# Mutating a minibinder against molybdopterin synthase sulfur carrier subunit

The target was the molybdopterin synthase sulfur carrier subunit from Acidobacteriota.

Target sequence: MQIKVLFFGATADIAGKRSEELQVNEGATAKTVLAELFSRFPPLAAQKLHISIDQEYAREDSIVKNGNEVAVFTAVSGG

Starting binder sequence: SKEEREARKVLRKIFRKVLELQDELYNIRKKIKKLSKKKARKELKKFRKKFDKHFNKLKKLAKKHPKKAAEPMAGLVDVDEKLNKQIRKVEARN

Predicted structure:
Amino acid sequence: MQIKVLFFGATADIAGKRSEELQVNEGATAKTVLAELFSRFPPLAAQKLHISIDQEYAREDSIVKNGNEVAVFTAVSGG
Amino acid sequence: SKEEREARKVLRKIFRKVLELQDELYNIRKKIKKLSKKKARKELKKFRKKFDKHFNKLKKLAKKHPKKAAEPMAGLVDVDEKLNKQIRKVEARN
Repeated sequence: MQIKVLFFGATADIAGKRSEELQVNEGATAKTVLAELFSRFPPLAAQKLHISIDQEYAREDSIVKNGNEVAVFTAVSGG
Repeated sequence: SKEEREARKVLRKIFRKVLELQDELYNIRKKIKKLSKKKARKELKKFRKKFDKHFNKLKKLAKKHPKKAAEPMAGLVDVDEKLNKQIRKVEARN
């Protein structure tokens, strides 16, 4: 299945882009998506990341569905 | 239910704007490191006006669902605090 990953602030700097389409197995969780992103962009693993699925905060065990927008971001610097 | 769907739409709108404003502040902070005090002040004043306009609109919208909107609205408060800190930092430049 295909999802759209969105990057903001520091995560966009690390990825070098604001979005990427990602193929994942059905039943994938936010944790699975993060693991794939850590493989592609290793410096992300050093960040304290927040995740949203379709504009709602998500947990690591949240299920992703085909066509979801998954945003990966950090808190604003200085907080 | 219909009421739950409407609440979700409101919360998604607030969440999206919070991320956009957080991203914008992040990029402004990077940009102003390379600017003179005068130009950095101008950039922060411009963002302060934009942020205050959106914050006021989102506060009104959040009143429709105050308990559910608390988390995303806390994100806006955080941006406000960080913006204030950044303004003070620029004003402390020689």

All structures and effects on binding described here were computed, and none was tested by experiment.

## Step 1: F15H

F15H, in binder helix 1, was predicted to be tolerated, so the starting design remained the reference, the best design so far. F15 had packed against target S52, Q55, Y57 and F73. Histidine lost the Y57 contact but added a hydrogen bond to S52, possibly an even trade.

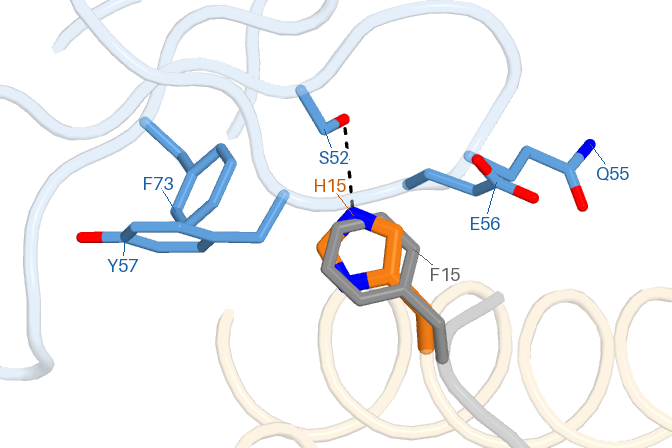
F15H beside target S52, Q55, E56, Y57 and F73, with the old side chain gray, the new one orange and target residues blue. Only one of the repeated predictions is pictured each time, with dashes for its possible hydrogen bonds; some don't hold up in repeat predictions, and the text doesn't count them.

## Step 2: D23Q

In helix 1, D23Q was predicted to be damaging. Aspartate had rested against target F8, hydrogen-bonded to the G9 backbone and formed a salt bridge with R18. The variant could not be placed reliably, but losing the negative charge opposite R18 was a plausible cause.

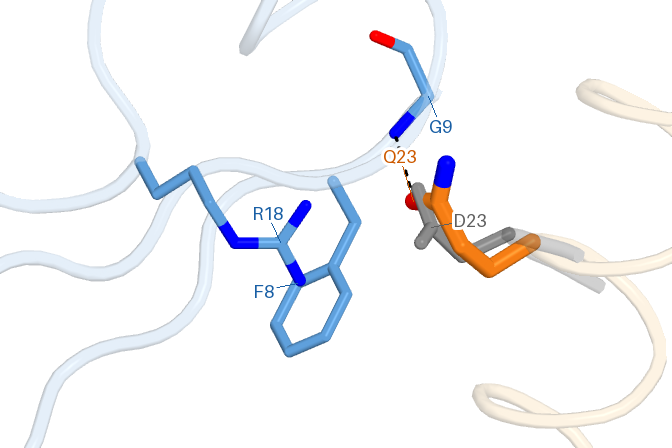
D23Q with target F8, G9 and R18.

## Step 3: R29M

R29M was predicted to be neutral and was not kept. This helix 1 arginine had no stable target partner, and methionine only grazed target V76, so little was lost or gained.

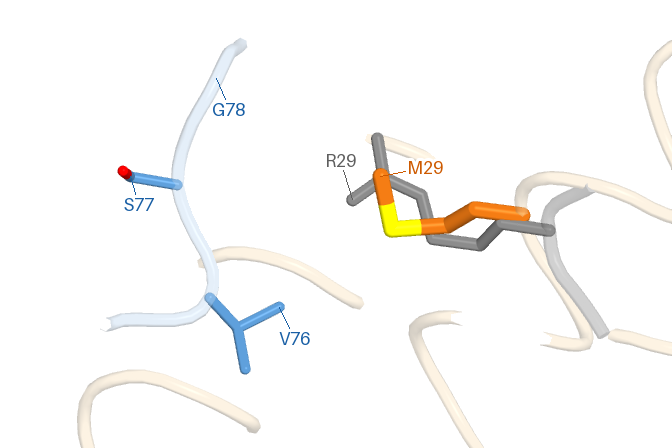
R29M with target V76, S77 and G78.

## Step 4: L19I

The prediction for L19I, also in helix 1, was that it would be tolerated. Both side chains packed against target F8 and F73, suggesting that this aromatic patch accepted either hydrophobic shape. The reference kept leucine.

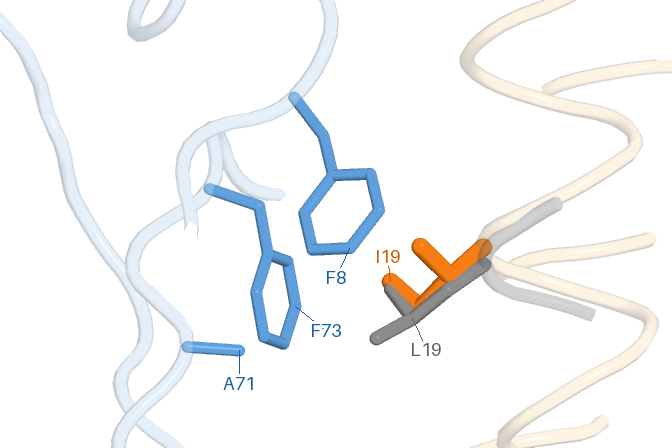
L19I with target F8, A71 and F73.

## Step 5: F15Q

F15Q was predicted to be damaging. No dependable model showed what became of the packing against target S52, Q55, Y57 and F73. Since polar histidine had been tolerated, the missing ring was a likelier cause than polarity alone.

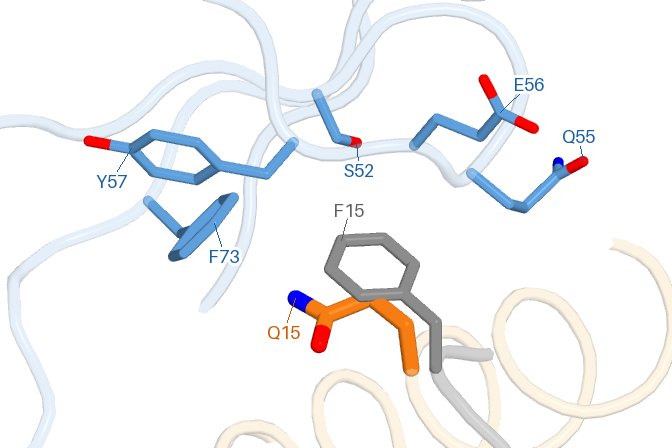
F15Q with target S52, Q55, E56, Y57 and F73.

## Step 6: Y26I

Y26I, in helix 1, was predicted to be severely damaging. Tyrosine had lain against target G9, A10 and D13 and hydrogen-bonded to D13. The variant's placement was uncertain, but short, branched isoleucine offered neither a flat ring nor a hydroxyl to reproduce those contacts.

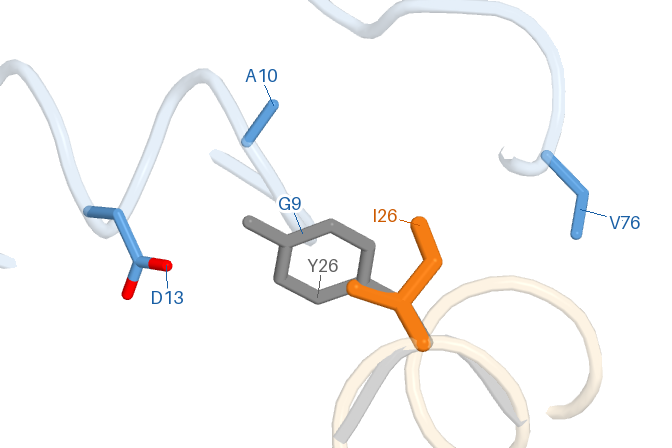
Y26I overlaid on the earlier design's pose, with target G9, A10, D13 and V76.

## Step 7: Y26L

Y26L was likewise predicted to be highly damaging, and its binding geometry was unresolved. Together, the aliphatic replacements suggested that hydrophobicity was not enough beside target G9, A10 and D13, although they did not separate the value of the ring from that of the hydroxyl. Tyrosine stayed.

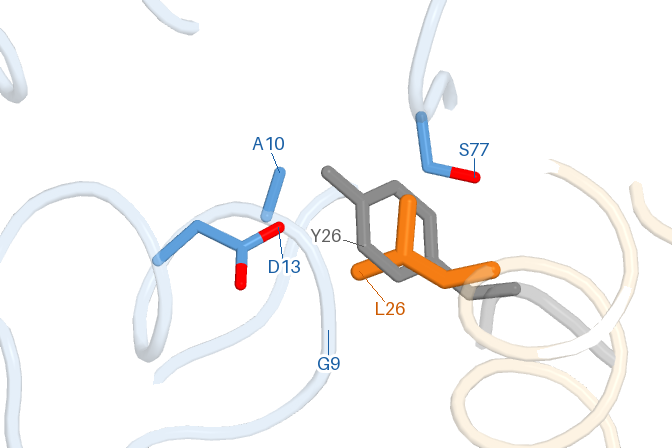
Y26L with target G9, A10, D13 and S77.

## Step 8: V79I

In helix 3, V79I was predicted to be tolerated. Either residue only brushed target V76. Binder Q22 gained a hydrogen bond to the target T74 backbone, but with no overall benefit, and the reference stood.

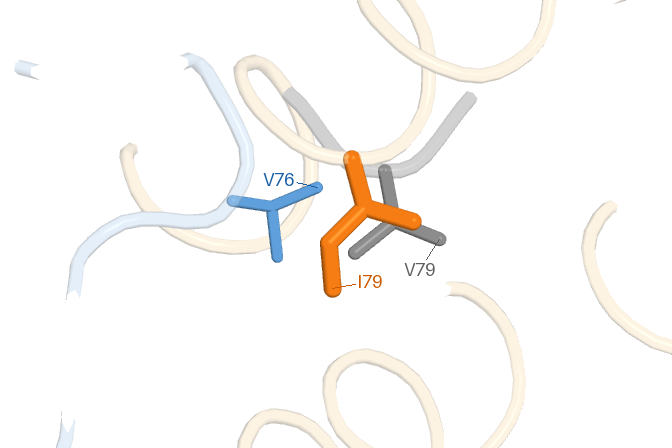
V79I with target V76.

## Step 9: R16N

R16N came out as neutral in the prediction and was set aside. The helix 1 arginine had hydrogen-bonded to target Q55, whereas asparagine packed against it, which suggested that the bond was dispensable.

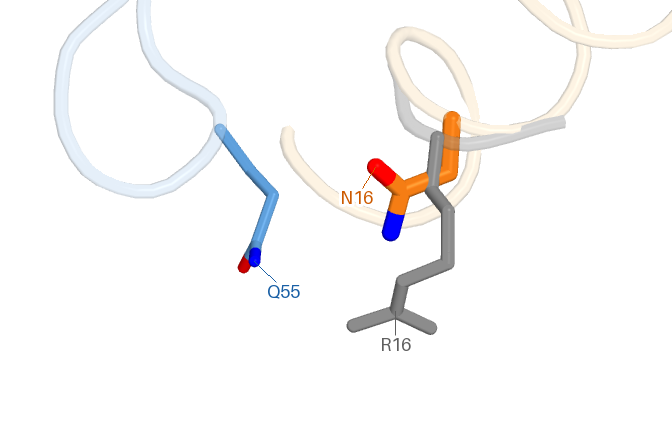
R16N with target Q55.

## Step 10: R29Q

R29Q was predicted to be tolerated, leaving the reference unchanged. Neither arginine nor glutamine engaged the target consistently, so the charge appeared to matter little in this design.

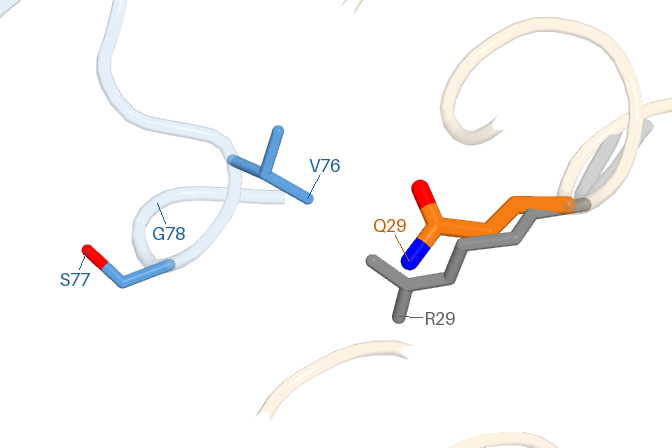
R29Q with target V76, S77 and G78.

## Step 11: R29G

Removing the side chain with R29G was also predicted to be tolerated. Glycine tends to destabilize helices, but no cost was evident, and there had been no lasting target contact to lose. The reference retained arginine.

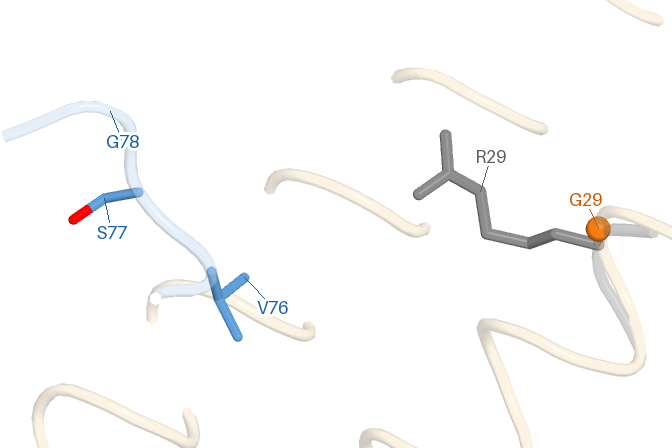
R29G with target V76, S77 and G78.

## Step 12: K82E

K82E, in helix 3, was predicted to be strongly advantageous and gave the new reference. Glutamate packed against target V76 and S77, as lysine had, while binder R29 gained a hydrogen bond to the target V76 backbone. Reversing the charge may have helped position that arginine beside the target's C-terminal tail.

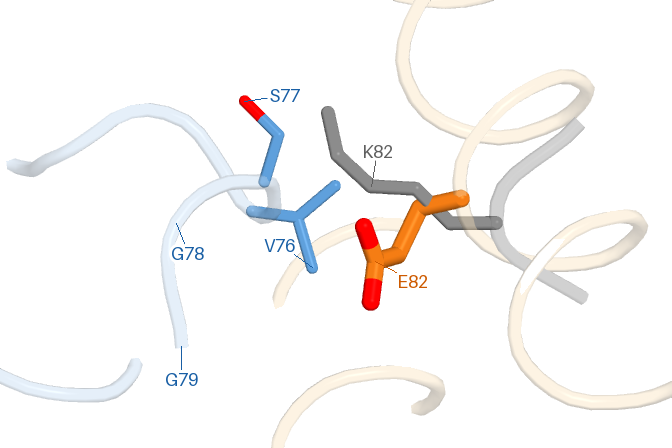
K82E with target V76, S77, G78 and G79.

## Step 13: F15H

With E82 in place, F15H was predicted to be highly advantageous and was carried forward. Histidine hydrogen-bonded to target S52 and this time preserved the packing against S52, Q55, Y57 and F73. Binder R12 also gained packing against target E56, and binder D78 against target A75.

A polar ring plausibly suited this partly polar, partly aromatic surface. The contrast with step 1 showed that a mutation's predicted value could depend on its background, although the contacts did not reveal how E82 exerted that influence.

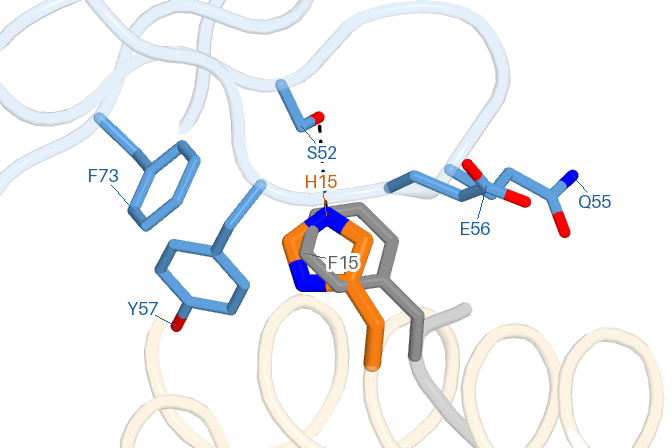
F15H with target S52, Q55, E56, Y57 and F73.

## Step 14: R29A

Against the K82E+F15H reference, R29A was predicted to be severely damaging. Arginine now hydrogen-bonded to the backbone of target V76 and G79, whereas alanine made no stable contact. Binder L25, Y26 and P72 also lost packing against target V76, G79 and Y57, respectively, and new contacts from binder Q22 and D78 did not compensate.

Earlier replacements, even glycine, had been tolerated, so R29 apparently became important only once it held the target's tail.

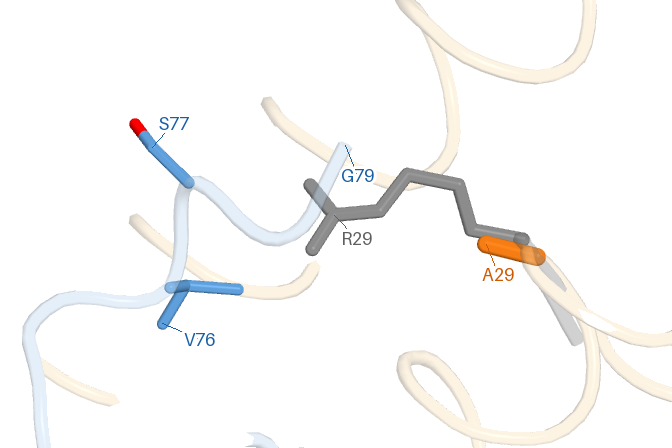
R29A with target V76, S77 and G79.

## Step 15: V79F

V79F was predicted to be very damaging and was dropped. Phenylalanine packed against target V76, which valine had only skimmed, but binder R12 and L25 lost their packing against target E56 and V76, and binder R16 lost its hydrogen bond to target Q55. Given that isoleucine had been tolerated earlier, the larger ring may have displaced the binder.

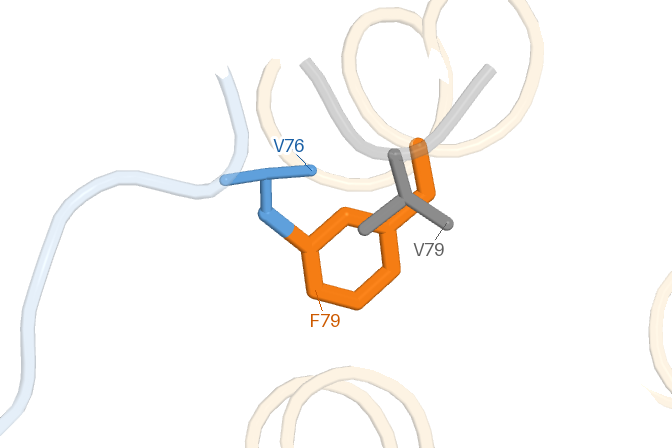
V79F with target V76.

## Step 16: P72L

P72L, in helix 3, was predicted to be tolerated but was not adopted. Proline had packed against target Y57, while leucine made only glancing contact, and binder R16 lost its hydrogen bond to target Q55. Neither loss seemed costly.

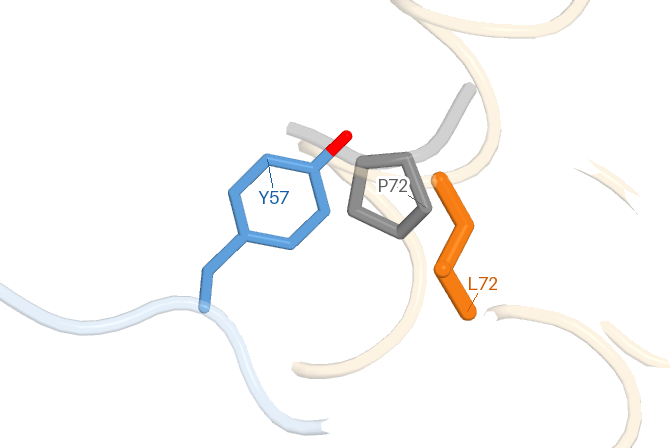
P72L with target Y57.

## Step 17: P72F

The predicted effect of P72F was neutral too. The ring scarcely reached target Y57, while binder D78 gained packing against target V76. Extra bulk here appeared to offer nothing, and proline remained.

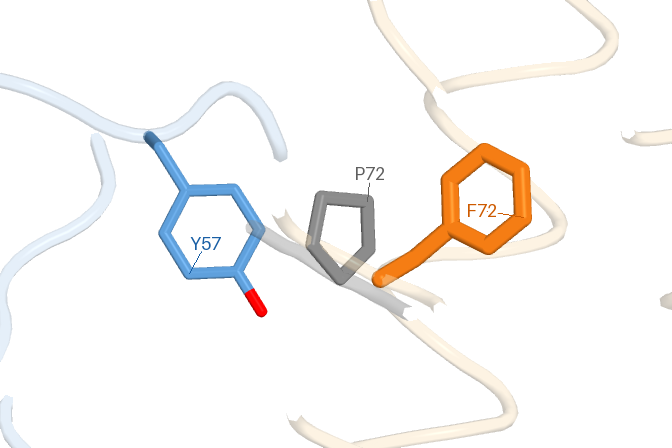
P72F with target Y57.

## Step 18: V18Y

V18Y, in helix 1, was predicted to be advantageous and joined the reference. Valine had made no persistent target contact, whereas tyrosine lightly touched target Y57, F73, T74 and V76. Binder L11 gained packing against target E56, binder Q22 hydrogen-bonded to the target T74 backbone, and binder R16 exchanged its bond to target Q55 for a salt bridge with E69. Binder L25 and Y26 lost packing against target V76 and G79, respectively.

Because tyrosine's own contacts were slight, the benefit may have come partly from this wider readjustment.

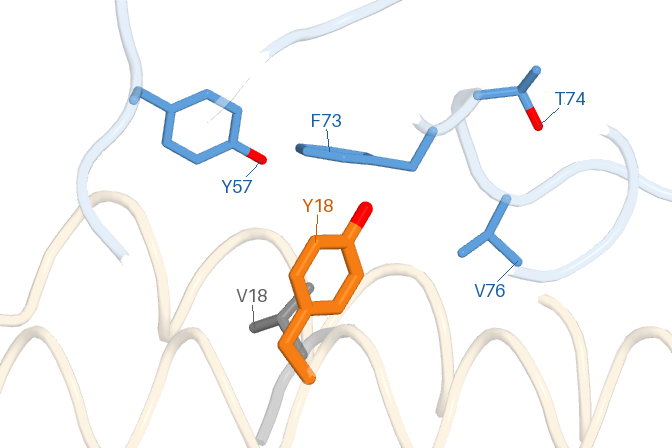
V18Y with target Y57, F73, T74 and V76.

## F15H+V18Y+K82E

The best design combined F15H+V18Y+K82E. It was predicted to be far better than the start, and its interface was modeled with confidence.

Final binder sequence: SKEEREARKVLRKIHRKYLELQDELYNIRKKIKKLSKKKARKELKKFRKKFDKHFNKLKKLAKKHPKKAAEPMAGLVDVDEELNKQIRKVEARN

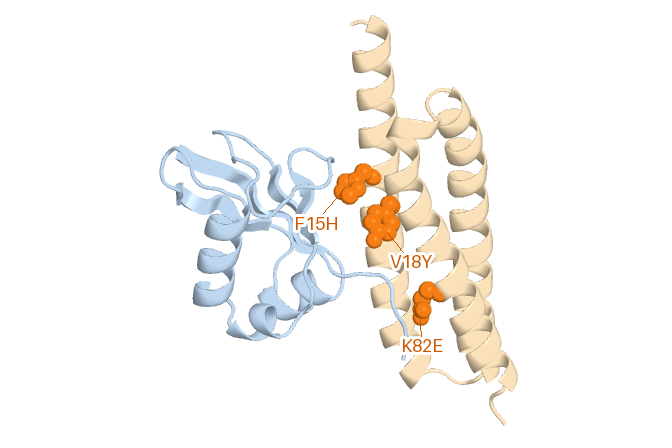
The final complex, with the target pale blue, the binder pale orange and side chains that differ from the start as orange spheres.

## What the predictions favored

Along binder helix 1, the predictions favored a ring at position 15, preferably histidine once E82 was present, facing target S52 and F73. They also favored tyrosine at 18, leucine or isoleucine at 19 against target F8 and F73, aspartate at 23 opposite target R18, and tyrosine at 26 beside target D13. Binder R8, R12 and K30 formed modeled salt bridges with target E56 or D13 but were never varied.

At the target's tail, the preferred combination was binder E82 and R29, which in the final model hydrogen-bonded to the backbone of target G78 and S77, respectively. Binder position 79 suited a modest aliphatic residue, while 16 and 72 accepted the replacements tried.

The predictions argued against glutamine at binder positions 15 or 23, aliphatic substitutes for Y26, a bulky ring at 79, and shortening R29 once it had engaged the tail.